# Single replacements in a nanobody against an anti-sigma factor antagonist

Target, an anti-sigma factor antagonist: MNMNKNEKFTATTQVENGTCTVYLRGELDLSVAQDFRQVMEPLAVNEKQDLVMNLKDLKYIDSTGIGILLSILKTRHGMAAGFLVTEVPDQIQKLFDMTGIAKFFAAQENTQ

Starting nanobody (VHH): EVQLVESGGGLVQAGGSLRLFCAASGFTSSTPPMSWLRQAPGKRREWVALIYGDGRTFYADSVKDRFTISRDNAKNTVSLQMNSLKPEDTAIYFCARSATSSNVVLENYFDYWGQGTQVTVSS

Predicted complex (target, then binder):
């Protein structure tokens, strides 16, 4: 399942053996956010499918894009099906560190 | 304190097989997701395989159907069976424990990993 190929941003899906892999490419910002949210919503809620999000070719993400990723992470948290975010470029990793994404999920293990 | 020690690396000819081991010490009663990662000379570290505490496994496309990750929770070990090895599999291989929840794994958010073990595939 592919978003528009007009090159600013693409999200390409591949389903195999109960796992859906989504490859993000280009620039994820407000201008593509609604389309990206619509593509991801059914994938995020699918409890019967493990989900892998590959960020290898993601060049840019703004606060809107980060918000969408956080929503997906929150939706997947607590499901039996797994969720893996992989191949995060250094620039994107710095934004993840600044936003504290891992803290939202590591803190679940430290709750009283 | 949790420590992870990789072993089993070495020199092998293309088409051959090798089995890596990751010995964990200091684990509590939990069974966190565990991964193998690798770093080839001059390249970024890449994720290779993941195993959840319940035994579900995931593989990078480049190694699917050639590598098998497994775990023995009683011995606190994780293994990586590597078959049909290619020169591009040459790398330092690291075993790592996820820092996040049991069903969400964020790459580069591992709280423990070892020093790595070298795998070199010739020819």
């Amino acid at each position: 399942m592919n978003m528009n190929k007009n090159e600013k941003f693409t999200a390409t899906t591949q389903v195999e053996n109960g796992t859906c892999t989504v490859y993000l490419r280009g620039e994820l910002d407000l201008s593509v956010a609604q389309d990206f949210r619509q593509v991801m919503e059914p994938l995020a809620v699918n409890e019967k499918q493990d989900l892998v999000m590959n960020l290898k070719d993601l060049k840019y993400i703004d606060s809107t894009g980060i918000g969408i990723l956080l929503s997906i992470l929150k939706t997947r948290h607590g499901m039996a099906a797994g969720f893996l975010v992989t191949e995060v470029p250094d620039q994107i990793q710095k934004l993840f560190d600044m936003t504290g994404i891992a803290k939202f999920f590591a803190a679940q293990e430290n709750t009283q | 304190e949790v420590q992870l020690v990789e072993s089993g690396g070495g020199l092998v000819q293309a088409g051959g097989s090798l089995r890596l081991f990751c010995a964990a010490s200091g684990f509590t009663s939990s069974t966190p997701p565990m991964s193998w990662l690798r770093q080839a000379p001059g390249k970024r570290r890449e994720w290779v395989a993941l195993i959840y505490g319940d035994g579900r496994t995931f593989y990078a496309d480049s190694v699917k159907d050639r590598f098998t990750i497994s775990r023995d929770n009683a011995k606190n070990t994780v293994s990586l069976q590597m078959n049909s090895l290619k020169p591009e599999d040459t790398a330092i291989y690291f075993c790592a424990r996820s820092a996040t929840s049991s069903n969400v794994v964020l790459e580069n958010y591992f709280d423990y990993w070892g020093q790595g073990t070298q795998v070199t595939v010739s020819s």

The site centers on the target strand running from Phe83 to Thr86. The binder's CDR3 lies alongside it, pairing backbone to backbone through Asn103, Val105 and Glu107, while binder Val104 and Leu106 meet a hydrophobic patch that includes target Leu73, Phe83, Val85 and Phe105. From CDR2, Arg56 forms a salt bridge with target Asp50. Residues are numbered sequentially along each chain, without an antibody numbering scheme.

All structures and binding outcomes here are computational predictions, and none comes from an assay. Each mutant is made from and compared with the current lead, initially the starting nanobody.

## E107V

The predicted effect of E107V on binding is favorable. Glu107, in CDR3, hydrogen-bonds to target Thr86 and to the backbone of target Glu87 and Val88. Valine gives up these bonds but still pairs with the target backbone at Val85 and rests against Thr86. Elsewhere, binder Tyr52 takes over from Trp47 in contacting target Leu84.

A β-branched side chain favors an extended backbone and costs less to desolvate than a carboxylate, which may outweigh the lost bonds. This mutant becomes the current lead.

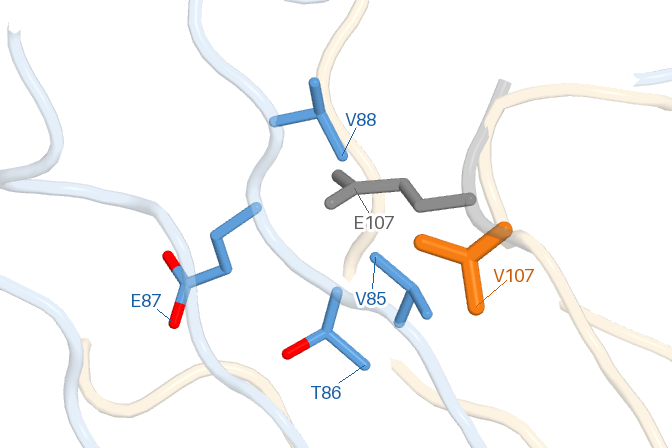
E107V beside target Val85, Thr86, Glu87 and Val88, with the old side chain in gray, the new one in orange and target residues in blue. The close-ups each come from a single predicted structure, whose polar contacts are dashed; the discussion ignores those that don't recur across predictions.

## V105I

Put simply, V105I is predicted to make the binder hold the target more tightly. In the current lead, CDR3 Val105 makes only backbone hydrogen bonds, to target Phe83 and Val85. Isoleucine keeps them and adds packing against target Leu84. Its extra carbon probably extends the hydrophobic contact while preserving the strand-forming preference. V105I is carried forward with E107V.

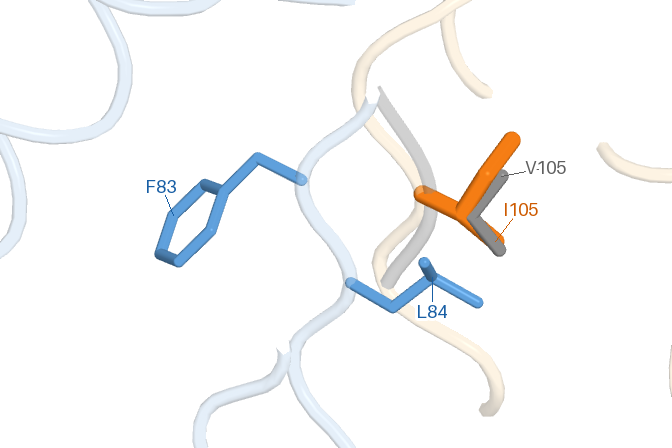
V105I with target Phe83 and Leu84.

## S29T

What S29T does is reduce predicted binding. Neither serine nor threonine at this CDR1 position has a lasting contact with the target. Elsewhere, binder Ser101 loses a backbone hydrogen bond to target Phe105, while binder Arg56 and Leu106 gain contacts. These mixed changes offer no clear explanation, and Ser29 stays.

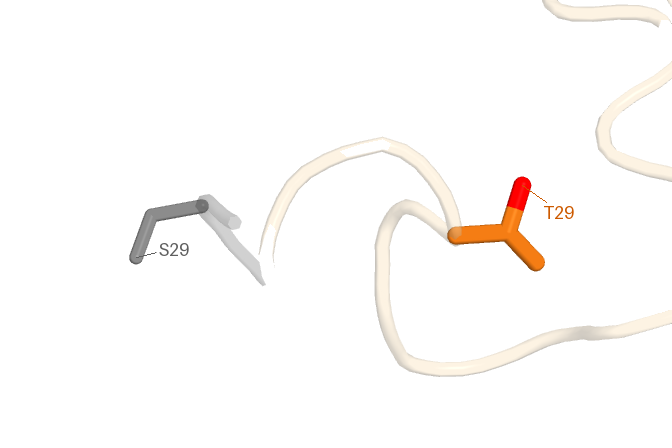
S29T, with the old binder laid onto the new pose and no target residue near enough to draw.

## A99V

Introduced into the binder, A99V gives a predicted affinity that is severely compromised. Ala99, in CDR3, shares a backbone hydrogen bond with target Ala107. Valine loses it and only grazes target Ala106, and the nearby bond from binder Ser101 also disappears. The branched side chain may keep the two backbones from approaching closely. Alanine is retained.

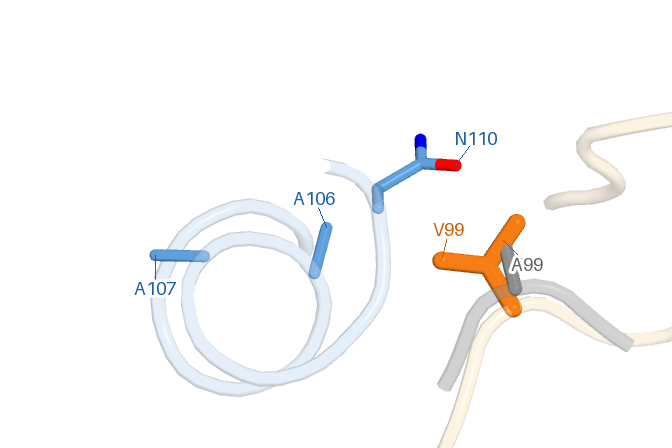
A99V with target Ala106, Ala107 and Asn110.

## I105Y

The computed effect of I105Y on binding is strongly unfavorable. Tyrosine abandons isoleucine's packing on target Leu84 and its backbone bond to Phe83. It instead lies against target Leu73, Phe83, Phe105 and Gln108 and hydrogen-bonds to His77. The binder shifts on the target, and its Arg56 loses the salt bridge to target Asp50.

The ring seems too large for the original arrangement, so its new contacts come at the expense of established ones. Ile105 stays.

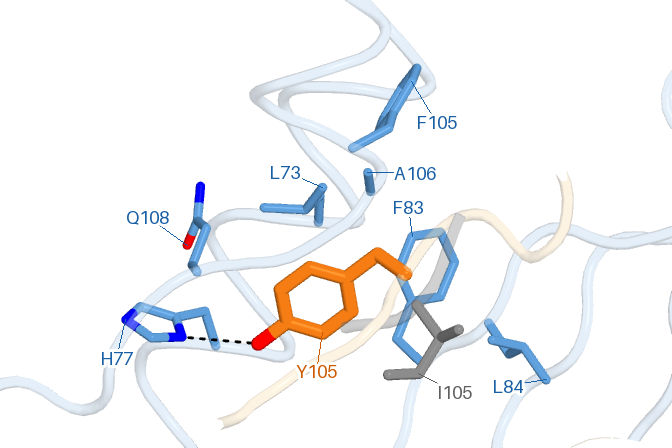
I105Y among target Leu73, His77, Phe83, Leu84, Phe105 and Gln108.

## R56K

In short, R56K is expected to make the binder hold far less tightly. Like arginine, lysine at this CDR2 position packs against target Asp50 and forms a salt bridge with it, although binder Trp47 and Ser101 lose contacts elsewhere. The contacts do not readily explain so large a penalty. Positive charge alone appears insufficient, perhaps because the flat guanidinium group offers a hydrogen-bonding geometry that an amine cannot. Arginine is kept.

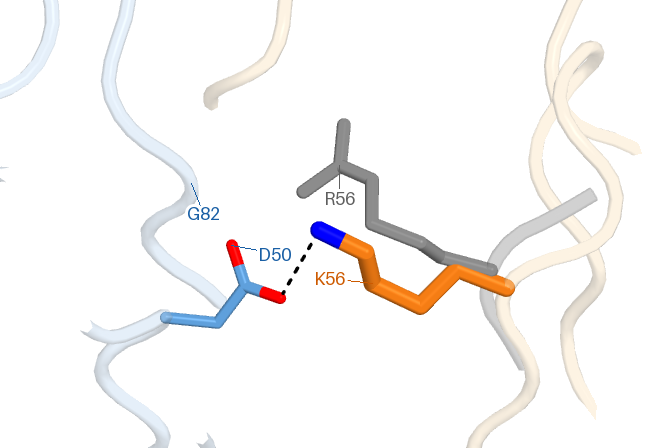
R56K with target Asp50 and Gly82.

## T100F

T100F essentially leaves predicted binding as it was. Thr100, in CDR3, touches target Phe105, and phenylalanine extends that contact to target Ala102, Ala106 and Glu109. The backbone bond from binder Ser101 is again lost. A broader contact surface brings no net benefit here, and the replacement is not adopted.

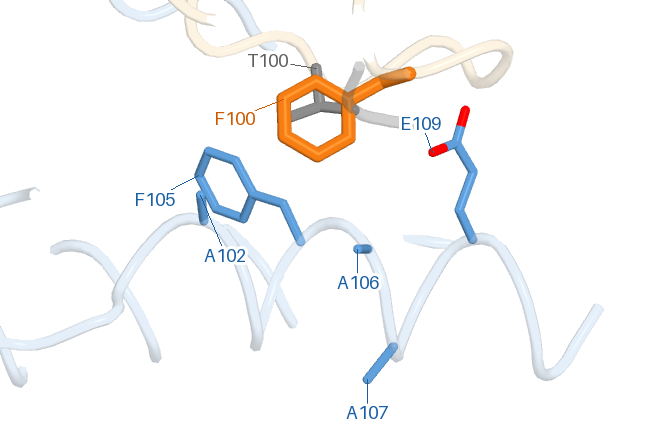
T100F with target Ala102, Phe105, Ala106, Ala107 and Glu109.

## R97G

With R97G in the binder, modelled affinity is roughly conserved. Neither residue at this position, at the base of CDR3, engages the target steadily, which may explain the tolerance. Binder Val104 and Leu106 alter their packing, and the Ser101 backbone bond is lost, suggesting that this bond alone does not account for the earlier penalties. The current lead is unchanged.

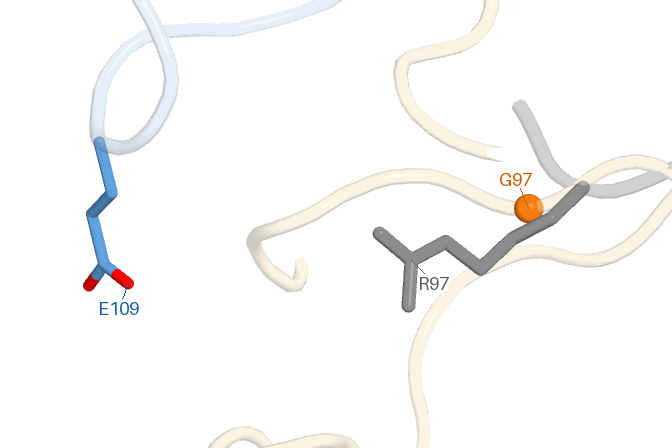
R97G with target Glu109.

## R56Y

For R56Y, the predicted effect on binding is highly unfavorable. The mutant cannot be placed reliably on the target, so its contacts are unknown. Tyrosine lacks the charge needed for the CDR2 salt bridge to target Asp50, which plausibly contributes. Arg56 remains.

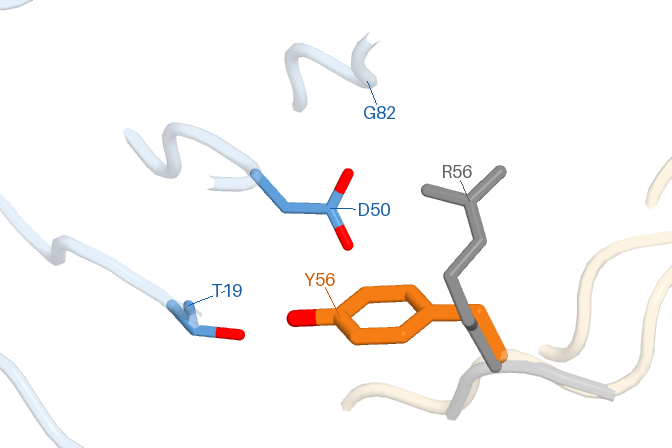
The R56Y mutant laid onto the current lead's pose, with target Thr19, Asp50 and Gly82.

## G26P

Simply stated, G26P loosens the binder's predicted hold on the target. This CDR1 position makes no persistent contact before or after, and only the Ser101 backbone bond is lost elsewhere in the binder. The interface thus explains little, though proline may forbid a loop conformation open to glycine. Gly26 is kept.

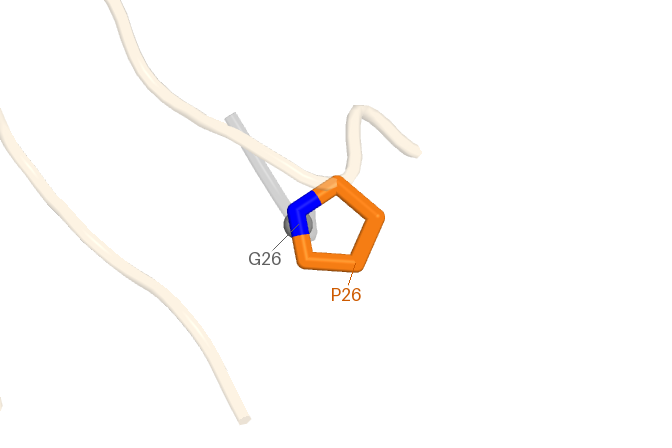
G26P, with no target residue close enough to be drawn.

## D111P

What D111P does is boost predicted binding. Asp111, late in CDR3, has no stable target contact, and proline only brushes target Ala107. Further along the interface, binder Leu106 exchanges target Ile101 for Phe96 and Phe105, and binder Asn103 regains a hydrogen bond to the backbone of target Gly78 that was lost with E107V. The Ser101 backbone bond disappears here too.

The benefit is probably indirect, with proline restraining the loop in a shape that suits the site. D111P joins E107V+V105I in the current lead.

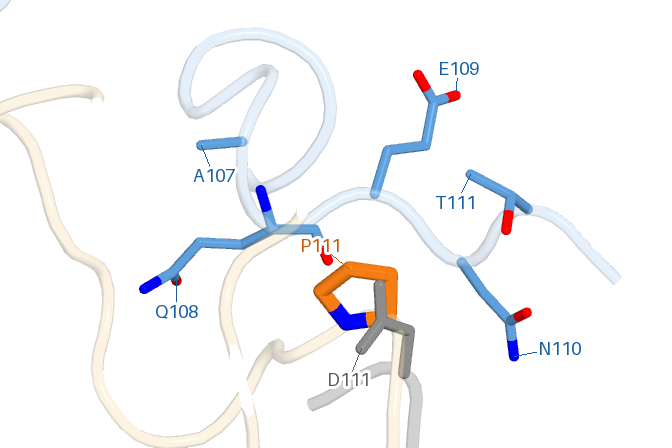
D111P beside the target segment from Ala107 to Thr111.

## Y112N

Introduced into the new lead, Y112N lowers the computed affinity. Neither side chain at this last CDR3 position holds a contact with the target. However, binder Asn108 loses its hydrogen bond to target Gln93, binder Tyr109 its packing on the same residue, and binder Asn103 its bond to target Gly78. Tyr112 may support the loop from within the binder, and it is retained.

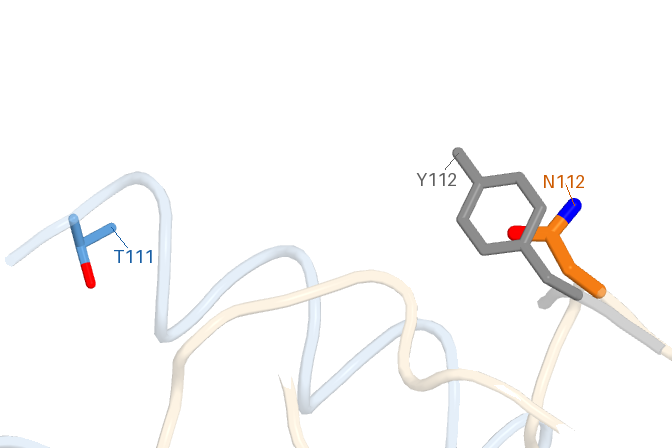
Y112N with target Thr111.

## Y112W

The modelled effect of Y112W on binding is unfavorable. Tryptophan, like tyrosine, forms no lasting target contact. Binder Phe58 and Tyr109 gain packing, but binder Asn103 loses its bonds to the backbone of target Arg76 and Gly78, and binder Leu106 leaves target Ala102. Aromatic character alone seems not to reproduce tyrosine's role, and the mutant is set aside.

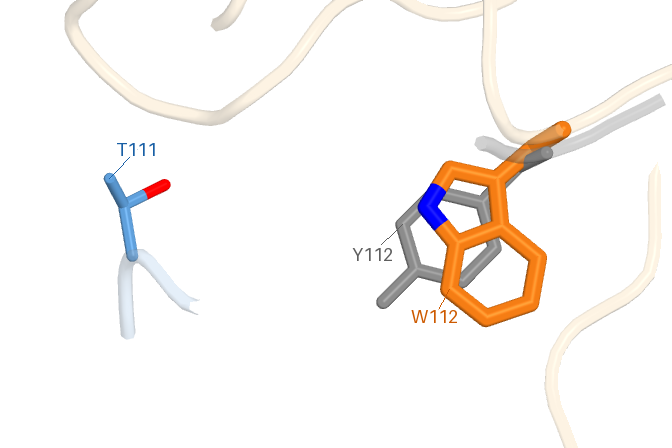
Y112W with target Thr111.

## V107Y

Put plainly, V107Y is predicted to make the binder hold much less tightly. Tyrosine preserves valine's contacts with target Val85 and Thr86, adds packing on Glu87 and Val88, and hydrogen-bonds to the Val88 backbone. Outside CDR3, however, binder Trp47 parts from target Glu87, binder Leu50 from target Leu84, and binder Asp61 from its salt-bridge partner, target Lys56.

The bulky ring may wedge the body of the nanobody away from the target. Val107 stays.

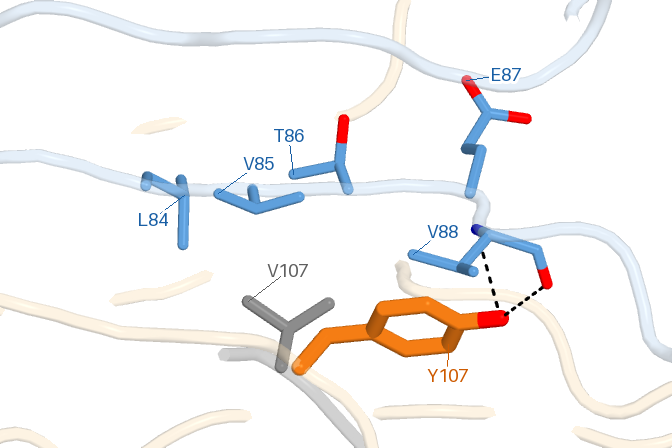
V107Y along target Leu84, Val85, Thr86, Glu87 and Val88.

## Y112L

In essence, Y112L reduces predicted binding. Leucine also makes no steady contact with the target. Binder Val104 gains packing on target Phe104, while binder Trp47 and Leu106 lose target Glu87 and Ala102, respectively. Polar, larger aromatic and aliphatic replacements all fall short, suggesting a structural role specific to Tyr112 that the target contacts do not reveal. Tyrosine is kept.

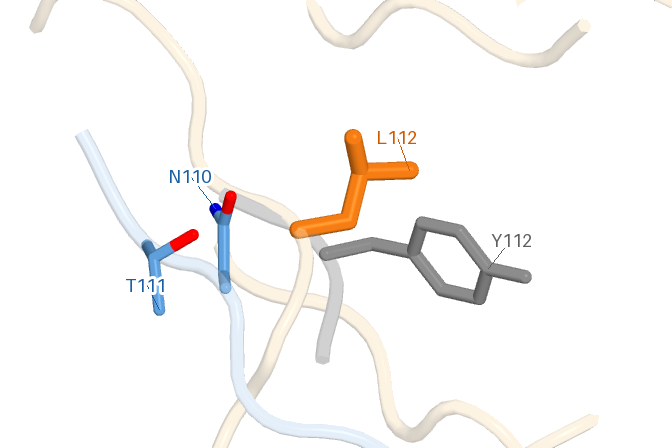
Y112L with target Asn110 and Thr111.

## I105E

Placed in the binder, I105E compromises the expected affinity. Glutamate maintains the backbone pairing with target Phe83 and Val85 but loses the packing on Leu84, with no changes elsewhere. This supports the inference that hydrophobic contact with target Leu84 adds to what the backbone provides. The current lead keeps isoleucine.

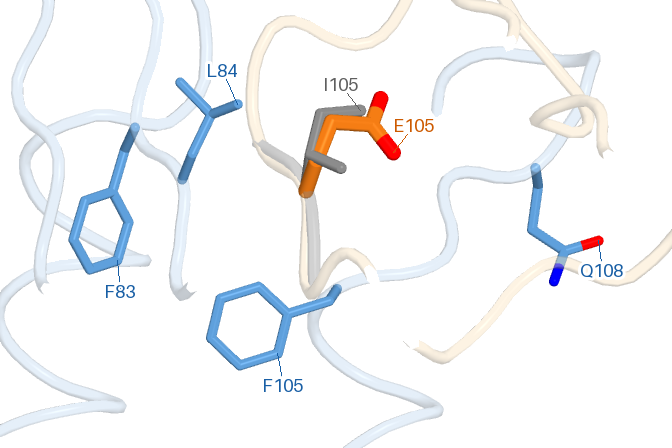
I105E with target Phe83, Leu84, Phe105 and Gln108.

## A99W

A99W has an unfavorable effect on predicted binding. Alanine's backbone bond to target Ala107 gives way to a glancing contact. Binder Ile105 also loses target Leu84 and binder Asn103 loses target Gly78, although binder Phe58 gains target Thr19. As with valine, a larger side chain appears to obstruct backbone pairing, and Ala99 remains.

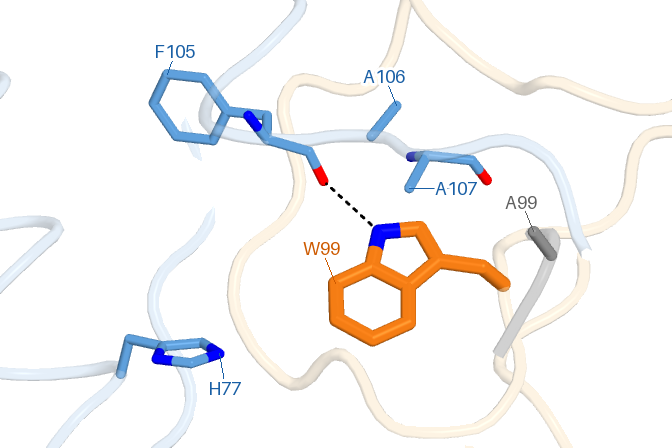
A99W with target His77, Phe105, Ala106 and Ala107.

## R56G

In brief, R56G greatly weakens the binder's modelled hold on the target. In the current lead, Arg56 packs against target Asp50, forms a salt bridge with it and hydrogen-bonds to the backbone of target Ala80. Glycine does none of this, and binder Leu50, Asp61 and Asn103 lose contacts as well. Together with the lysine and tyrosine mutants, this points to arginine as an anchor for CDR2, and it is retained.

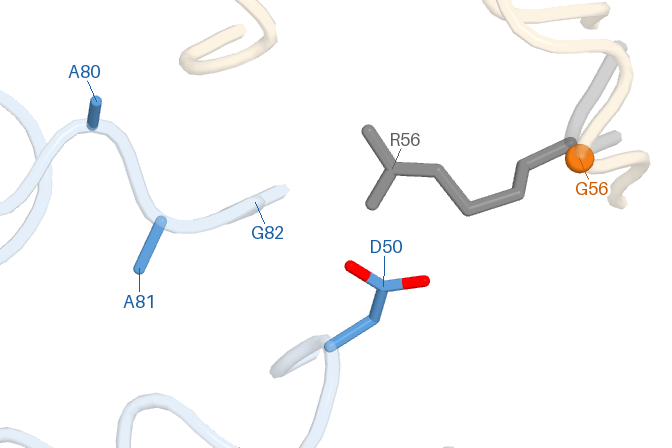
R56G with target Asp50, Ala80, Ala81 and Gly82.

## V105I+E107V+D111P

The best design of the series carries V105I+E107V+D111P. It is predicted to bind far better than the starting nanobody, and its interface is modelled with confidence.

Final sequence: EVQLVESGGGLVQAGGSLRLFCAASGFTSSTPPMSWLRQAPGKRREWVALIYGDGRTFYADSVKDRFTISRDNAKNTVSLQMNSLKPEDTAIYFCARSATSSNVILVNYFPYWGQGTQVTVSS

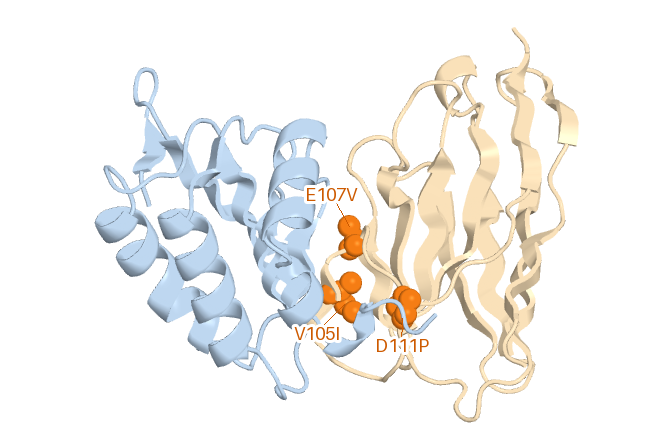
The whole final complex, with the target in pale blue, the binder in pale orange and the side chains that differ from the start as orange spheres.

## What the target wants from a binder

The predictions favor an extended CDR3 whose backbone pairs with target Phe83 and Val85. Compact, β-branched hydrophobic residues suit this stretch, with binder Ile105 against target Leu84 and binder Val107 against target Thr86. Glutamate is less favorable at both positions, and tyrosine much less so despite its added contacts. The predictions also favor arginine at binder position 56, facing target Asp50, and alanine at 99, where the backbone meets target Ala107. Binder Pro111 and Tyr112 are preferred with little or no direct contact, probably because they shape the loop.

Other parts of the modelled interface are not tested by replacement. Binder Val104 and Leu106 cover the hydrophobic patch, binder Asn103 bonds to the target backbone between Arg76 and Phe83, and binder Asn108 and Tyr109 engage the target helix bearing Gln93 and Asp97. Framework Arg44, Asp61 and Lys64 form salt bridges with target Asp90, Lys56 and Glu16, respectively.

On these predictions, a design should avoid replacing Arg56, even with lysine, enlarging Ala99 or exchanging Tyr112, and should not assume that CDR1 is free to vary because it lies away from the target. Added bulk is favored only where it leaves the strand pairing and the surrounding contacts intact.